# Reading the interface of a minibinder for an MSP domain protein

The target is an MSP domain-containing protein from Rhizoclosmatium globosum, possibly a single domain of it. The site is a surface of strands edged by loops and short helices, with both hydrophobic and charged side chains.

Target sequence: MTVNESITAPGYSPVTVDKAEIIYSSTAETQSFVIENTSNTMVFFKVQTTAADSYAVVPNMAFLVPKQSQNVHVTRAKQSGQPSSLRVGTIIVSDGSAADMDSVLIQWAEAKAALKARDGKDGEDSVDIKTSAPMMYIHRINVGENKSFNWFGKKG

Starting minibinder, 91 residues: MKYYLASAFLKIIRKSLSSDPDEDDGWKSPSANKSPEARKLLLELLEEYIESLESEIKSTKDRKRKKRLKRILKEAKKLKKELEEKFKKEE

This is the structural model for those sequences.
Amino acid sequence: MTVNESITAPGYSPVTVDKAEIIYSSTAETQSFVIENTSNTMVFFKVQTTAADSYAVVPNMAFLVPKQSQNVHVTRAKQSGQPSSLRVGTIIVSDGSAADMDSVLIQWAEAKAALKARDGKDGEDSVDIKTSAPMMYIHRINVGENKSFNWFGKKG
Amino acid sequence: MKYYLASAFLKIIRKSLSSDPDEDDGWKSPSANKSPEARKLLLELLEEYIESLESEIKSTKDRKRKKRLKRILKEAKKLKKELEEKFKKEE
């Protein structure tokens, strides 16, 4: 049973995300999801969105050792009725030096560039992508608001 | 808690206080510093980490591991104090 499958490399993601949707009933409400590293590797994740001003996310990034879970809290920080989404991007961190944040961010950038090249239908792989760039696994969480909250005047 | 990730956790806390720059595709990580509720959650998360470190130090028999954990605990407490002062000024 798959609740939130990665949109990249479906079936191969090293993590699970336990919600595909968050529905807010008020602007100040905090909701949460759980990301779990189900693999035997270490991973690094970030929670990203194009509506970053509308949310506060705690933690917005983290490492997970094999089998570790993390509750991620999402507070709607800005009153807006606009639907939006969050993406949980995950990379497998190469080799046991996970504490070097600068190195991980370089790997993140390489994974993102590789993802962008493939998404753009560029079949031409750069040499670096084939040998060093990690795969980025992306899980989407759709964020919305309760419709009955918005439907107040008509339905009573 | 996994004690070998405790220093990485502190770096994550520091990074969570600001939004990442836009990447090519317009996606960025939202800052924890956007609401009083999120700032409170961040401090709670850090406090839970500190308590876990203290528990692990008490149960760890390996002297090298214990020493490393104590150093990380000191840094965690320092970070907590820094954040409390920062958030108080923003109130």
């Amino acid at each position: 049973m798959t609740v939130n499958e990665s949109i990249t490399a479906p079936g191969y993601s090293p993590v699970t995300v336990d919600k595909a949707e968050i529905i807010y009933s008020s602007t100040a409400e905090t909701q949460s999801f759980v990301i779990e590293n189900t693999s035997n590797t270490m991973v690094f994740f970030k929670v990203q969105t194009t509506a970053a001003d509308s949310y506060a996310v705690v933690p917005n990034m983290a490492f997970l050792v094999p089998k570790q879970s993390q509750n991620v809290h999402v507070t709607r920080a800005k009153q807006s009725g606009q639907p939006s989404s969050l993406r949980v991007g995950t990379i497998i961190v190469s080799d046991g030096s996970a504490a070097d944040m600068d190195s991980v961010l370089i790997q993140w950038a390489e994974a993102k560039a590789a993802l962008k090249a493939r998404d753009g239908k560029d079949g031409e792989d750069s040499v670096d992508i084939k040998t060093s760039a990690p795969m980025m696994y992306i899980h989407r969480i759709n964020v919305g608001e309760n419709k009955s909250f918005n439907w107040f005047g008509k339905k009573g | 808690m996994k004690y070998y990730l405790a220093s990485a956790f502190l770096k994550i806390i520091r990074k969570s206080l600001s939004s990442d720059p836009d990447e090519d595709d317009g996606w960025k990580s939202p800052s924890a510093n956007k609401s009083p509720e999120a700032r409170k959650l961040l401090l709670e998360l850090l406090e839970e980490y500190i308590e876990s470190l203290e528990s692990e130090i008490k149960s760890t028999k390996d002297r090298k591991r214990k020493k490393r954990l104590k150093r990380i605990l000191k840094e965690a407490k320092k970070l907590k104090k820094e954040l409390e002062e920062k958030f108080k000024k923003e109130e």

All structures and outcomes here are computed predictions that have not been tested experimentally. Each candidate is made from, and compared with, the baseline, meaning the best design so far.

## P to I at position 30

Q: Binder loop residue P30 rests against target T49, A52, Y55 and V57. Does isoleucine here weaken the interaction?

A: No, the predicted interaction is essentially unaffected, and P30 stays. I30 exchanges target A52 and Y55 for V47, Q48 and A56, apparently an even trade.

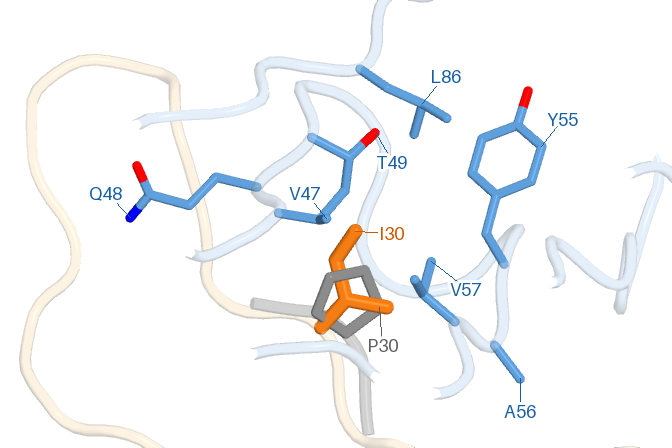
P to I at position 30, with the old side chain gray, the new one orange, and target residues including V47, T49 and V57 blue. The close-ups each come from a single predicted structure, whose polar contacts are dashed; only those that persist from model to model count as bonds in the text.

## I to A at position 12, W to E at position 27

Q: In the binder, helical I12 touches target M61, A62, F63 and M101, while loop residue W27 lies against target Q48, T49, T50 and R87. Is changing them to alanine and glutamate harmful or helpful?

A: Harmful, the prediction suggests, so both are dropped. E27 forms salt bridges with target R87 and K112, but A12 reaches only M61. Lost hydrophobic packing may be responsible, though neither change is isolated.

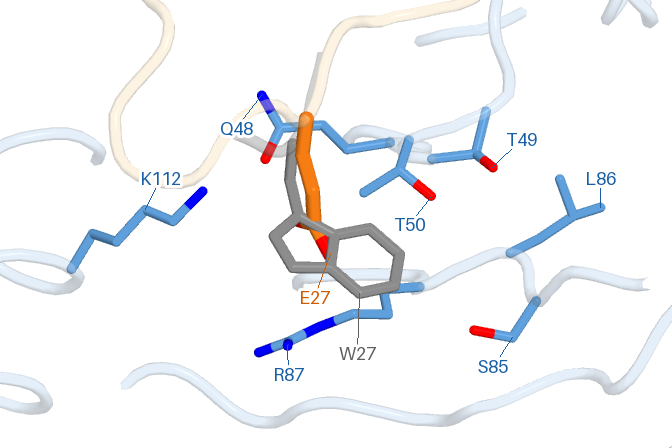
W to E at position 27, near target Q48, R87 and K112.

## I to V at position 12

Q: Valine shortens binder I12, which sits on the hydrophobic patch around target M61 and F63. Does this candidate lose affinity?

A: No, it gains predicted affinity and becomes the baseline. V12 retains target M61, F63 and M101, while binder Y4 newly engages target F63 and the A99 backbone. Valine may let its neighbours settle while still covering the patch, which alanine cannot.

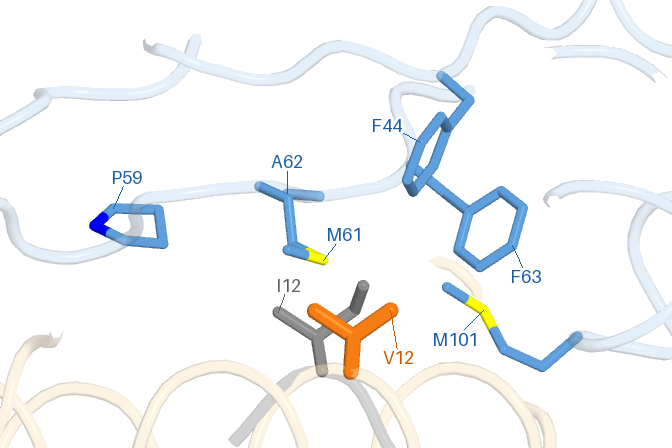
I to V at position 12, beside target M61, F63 and M101.

## L to Y at position 45

Q: L45, in the binder's second helix, touches target P59. Does tyrosine make it bind better?

A: Yes, predicted binding goes up, and the change is kept. Y45 holds on to target P59 and also reaches Q70, probably because the longer aromatic side chain spans more surface.

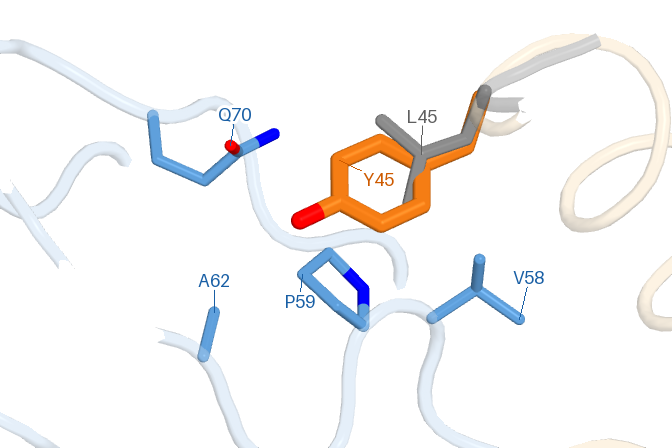
L to Y at position 45, with target P59 and Q70.

## A to S at position 32

Q: Binder loop residue A32 only grazes target A56, V57, V58 and N60. Would serine make a stronger or weaker candidate?

A: Neither; it seems equivalent in the model, so A32 remains. S32 hydrogen-bonds to the backbone of target V57, perhaps only repaying the cost of taking its hydroxyl out of water.

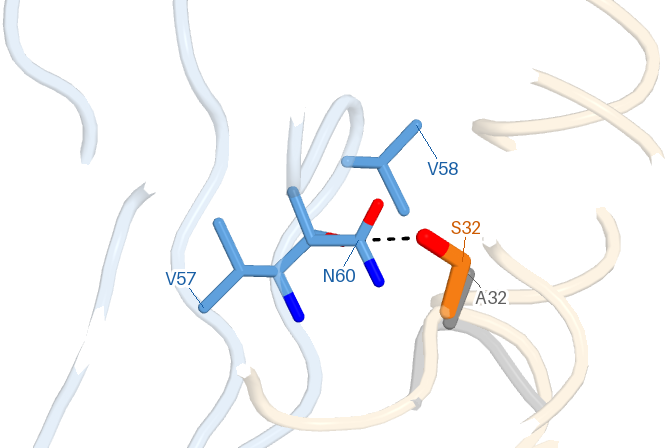
A to S at position 32, near target V57, V58 and N60.

## E to Q at position 23, A to V at position 38

Q: Binder E23 forms salt bridges with target K46 and K112 and hydrogen bonds with Q48 and W108. Binder A38 brushes target A56 and V58. Do glutamine and valine weaken the interaction?

A: Yes, the modelled interaction weakens, and neither is kept. V38 nestles against target A56 and T75, but Q23 loses the whole polar network. Removing a negative charge beside lysines plausibly outweighs the added packing, although the effects are not separated.

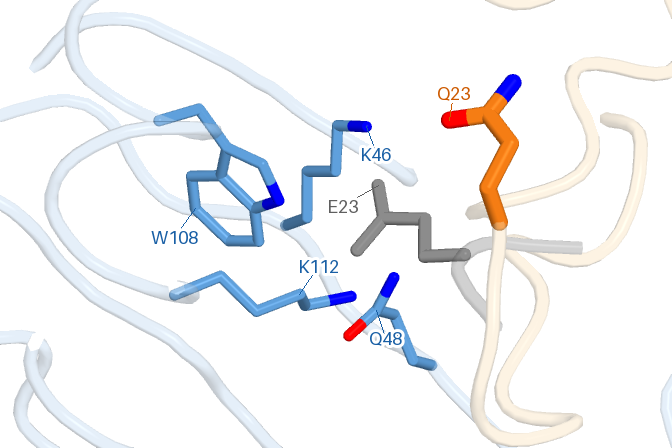
E to Q at position 23, among target K46, Q48, W108 and K112.

## W to Y at position 27, A to I at position 32

Q: Binder W27 covers target Q48, T49, T50 and R87, and binder A32 skims the surface around target V58. Are tyrosine and isoleucine harmful or helpful?

A: Very harmful, by prediction, so the baseline stands. Y27 adds a hydrogen bond to target R87 and I32 meets N60, while binder Y4 leaves target M42, F63 and A99 for D95. Bulk at position 32 might shift the binder, but local contacts do not explain so large a loss.

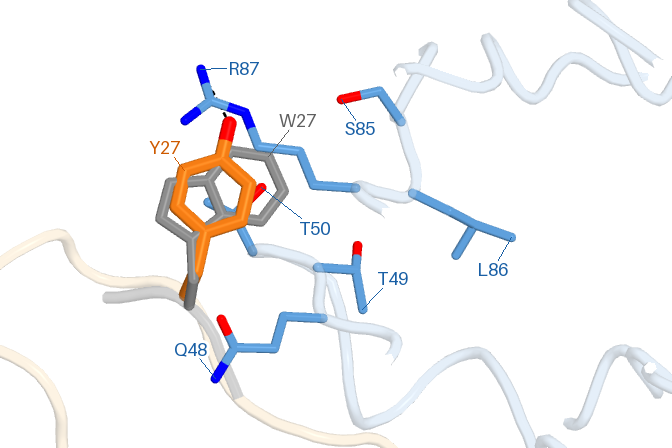
W to Y at position 27, beside target Q48, T50 and R87.

## K to Y at position 2

Q: Binder K2 has only faint contact with target V65 and Q68. Does the tyrosine candidate lose affinity?

A: Yes, predicted affinity is lost, and K2 stays. Y2 settles on target V65 and P66, but binder Y4 lets go of target F63 and A99. The new ring may draw the terminus out of a better arrangement.

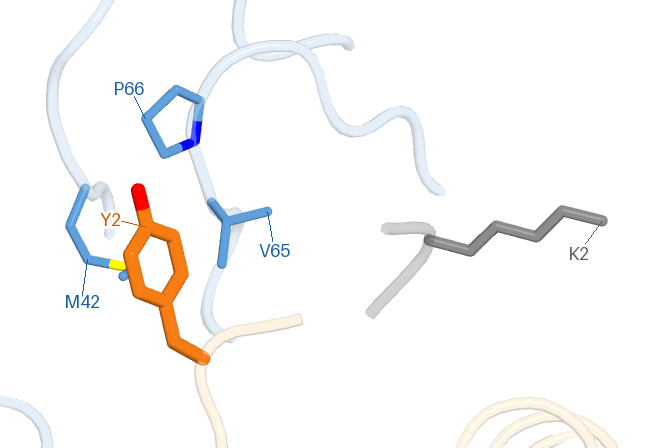
K to Y at position 2, near target V65 and P66, with the old binder overlaid on the new pose.

## P to K at position 21, W to E at position 27

Q: P21, in the binder's first helix, has no lasting target contact, while binder W27 leans on target Q48, T49, T50 and R87. Do lysine and glutamate improve binding?

A: Yes, computed binding goes up, and both changes join the baseline. E27 pairs with target R87, and K21 makes no steady contact. Binder S16 and S19 gain target M61 and N60 respectively, while binder D20 and E23 lose salt bridges to target K46.

Charge matching may help, as may removing a proline from a helix; neither can take sole credit. The result also hints that A12 was the liability in the earlier pairing with E27.

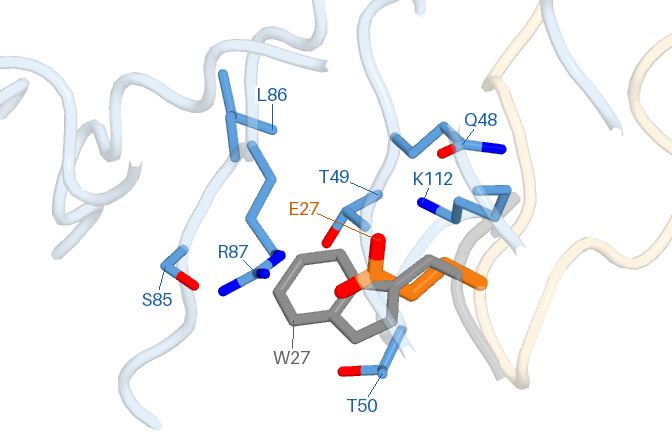
W to E at position 27, with target Q48, T49 and R87.

## S to G at position 19

Q: Binder S19 hydrogen-bonds to target N60. Would glycine make a stronger or weaker candidate?

A: Much weaker, the model suggests, so S19 is retained. G19 loses that bond, and binder Y4, V12 and S16 all shed packing. Glycine lacks the hydroxyl and probably loosens the helix too.

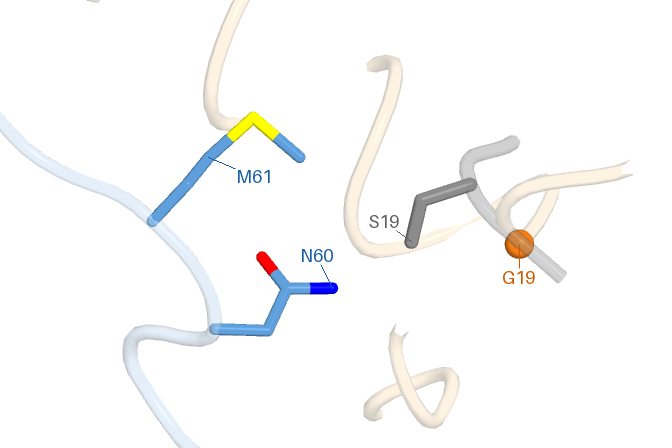
S to G at position 19, beside target N60 and M61.

## S to D at position 29

Q: Binder loop residue S29 touches target K46 and hydrogen-bonds to N60 and the V47 backbone. Does aspartate weaken the interaction?

A: Yes, it weakens the predicted interaction and is discarded. D29 gains a salt bridge to target K46 and a hydrogen bond to Q48 but gives up serine's bonds, which likely position the loop better.

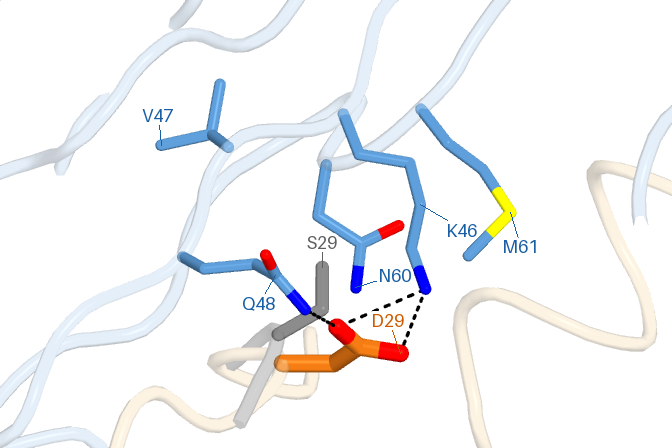
S to D at position 29, among target K46, V47, Q48 and N60.

## S to A at position 16

Q: Binder S16 contacts target M61, and its backbone hydrogen-bonds to N60. Is alanine harmful or helpful?

A: Neither, as modelled, and S16 stays. A16 makes both contacts, suggesting the hydroxyl is dispensable.

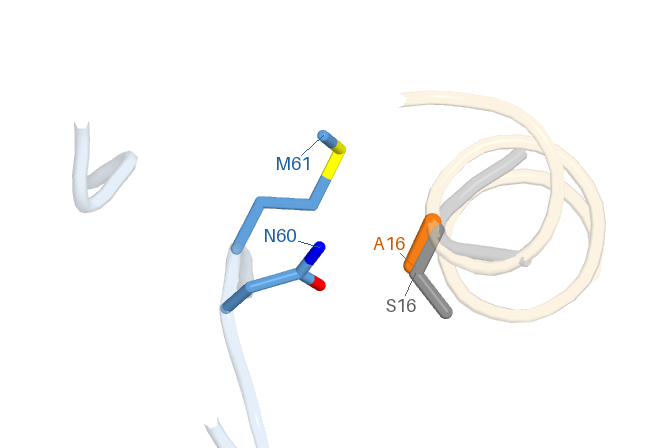
S to A at position 16, next to target N60 and M61.

## P to I at position 30, on the current baseline

Q: Binder P30 now touches target T49, A52 and V57, with backbone hydrogen bonds to V57 and N60. Does the isoleucine candidate lose affinity in this setting?

A: Yes, computed affinity falls, and P30 stays. I30 touches more of the target but lacks the V57 backbone bond, and binder S19 loses target N60. The starting design had neither bond to lose, which may explain why the change was neutral there.

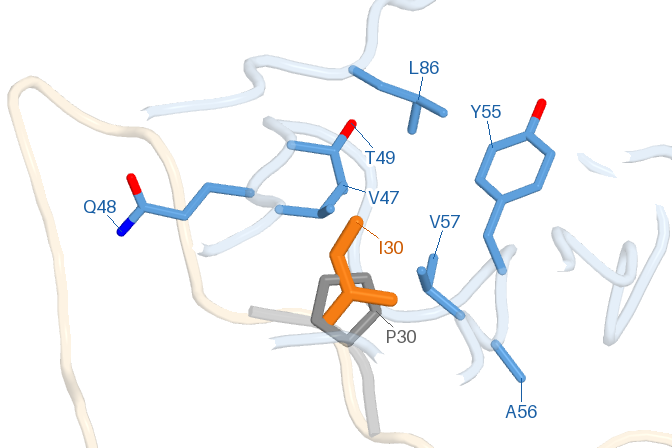
P to I at position 30, near target T49, Y55 and V57.

## M to L at position 1

Q: Binder M1 makes no consistent contact with the target. Does leucine improve binding?

A: No, it is predicted to bind worse and is not kept. L1 is equally unengaged, so the contacts offer no explanation.

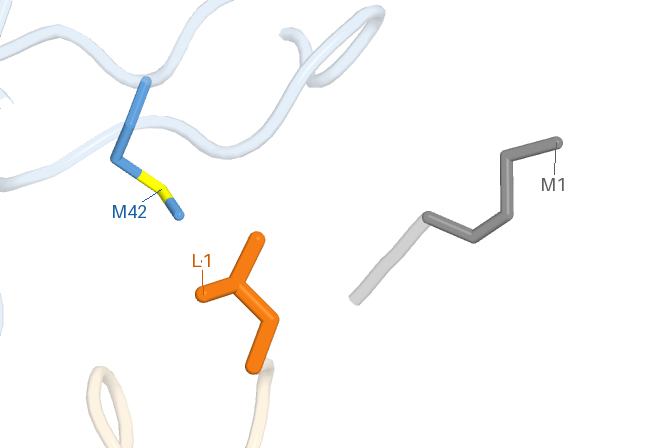
M to L at position 1, near target M42, with the old binder overlaid on the new pose.

## L to I at position 41

Q: L41, in the binder's second helix, sits against target V58 and H73. Would isoleucine make a stronger or weaker candidate?

A: Neither; the prediction is about the same, and L41 remains. I41 touches the same residues, so either hydrophobic shape seems to fit.

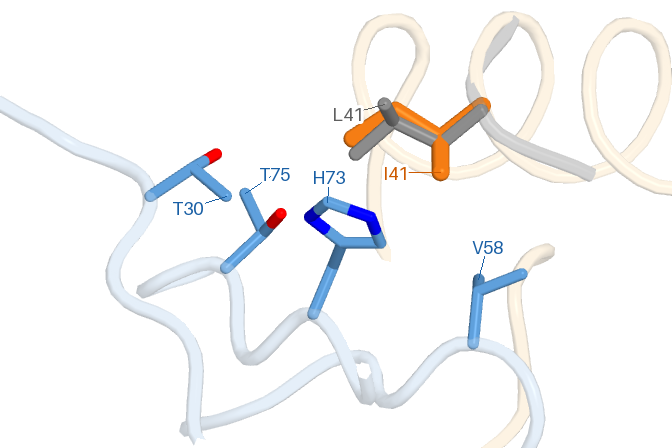
L to I at position 41, beside target V58 and H73.

## M to Y at position 1

Q: Tyrosine puts a ring in place of binder M1, which has no steady partner on the target. Does it weaken the interaction?

A: Yes, the modelled interaction weakens, so M1 stays. Y1 merely brushes target V65, while binder Y4 and V12 lose target F63 and F44 respectively. Leucine suffered without those losses, so methionine's advantage remains unexplained.

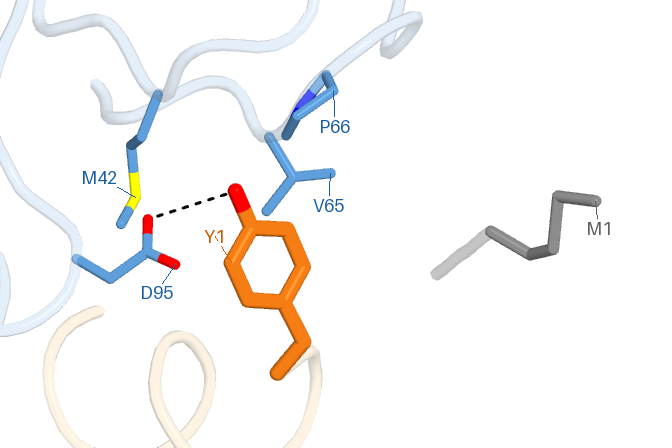
M to Y at position 1, near target M42, V65 and D95, with the old binder overlaid on the new pose.

## D to E at position 24

Q: Binder loop residue D24 hydrogen-bonds to target Q48 and W108 and lies against K112. Is glutamate harmful or helpful?

A: Neither, according to the prediction, and D24 is retained. E24 keeps both hydrogen bonds and adds a salt bridge to target K46, a gain perhaps offset by its greater flexibility.

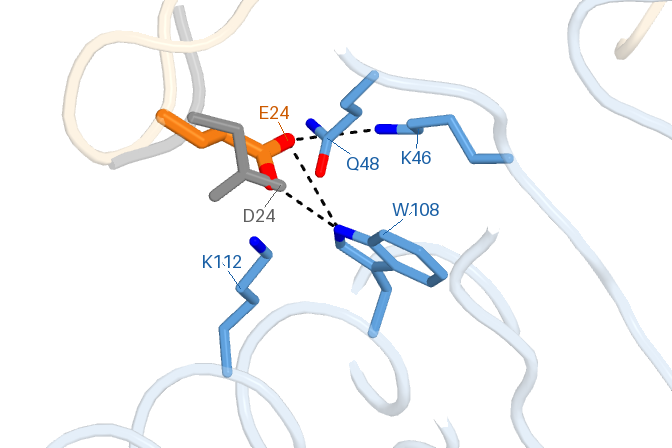
D to E at position 24, among target K46, Q48 and W108.

## P to A at position 30

Q: Binder P30 fits against target T49, A52 and V57, its backbone bonding to V57 and N60. Does the alanine candidate lose affinity?

A: Yes, predicted affinity drops sharply, and P30 stays. A30 loses target T49 and A52, and its backbone bond moves from V57 to V47. Since the larger isoleucine also falls short on this baseline, proline probably supplies loop shape as well as packing.

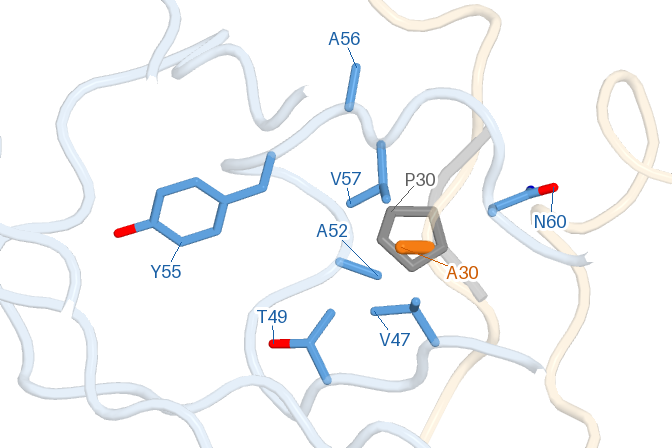
P to A at position 30, with target V47, T49, A52 and V57.

## The resulting design

The best design carries I to V at position 12, P to K at position 21, W to E at position 27 and L to Y at position 45. It is predicted to bind far better than the start, with a confidently modelled interface.

Final sequence: MKYYLASAFLKVIRKSLSSDKDEDDGEKSPSANKSPEARKLLLEYLEEYIESLESEIKSTKDRKRKKRLKRILKEAKKLKKELEEKFKKEE

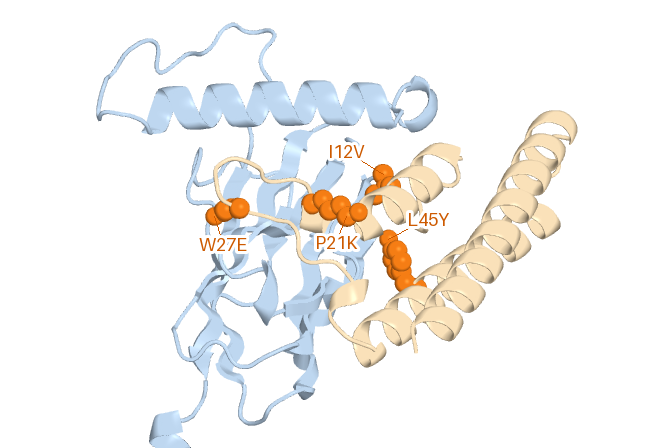
The whole final complex, with the target pale blue, the binder pale orange and the changed side chains as orange spheres.

## What this target wants from a binder

The predictions favor hydrophobic cover on either side of a polar loop. Binder Y4, A8 and a medium-sized V12 cover the patch around target F63. In the second helix, leucine or isoleucine at position 41 suits target V58 and H73, and tyrosine at 45 spans target P59 and Q70.

Between them, the models favor small hydrogen-bonding serines at binder positions 19 and 29 and proline at 30, all bonded to target N60. Acidic binder residues at 24, 25 and 27 complement target K112, K116 and R87, though E27 shows a benefit only together with K21.

The predictions argue against glycine at binder position 19, aspartate at 29, replacing P30, and the hydrophobic substitutions tried at 1 and 2. Alanine at 12, glutamine at 23 and isoleucine at 32 are suspect, but only from paired changes. Added contacts often fail to pay when existing hydrogen bonds or packing are lost in exchange.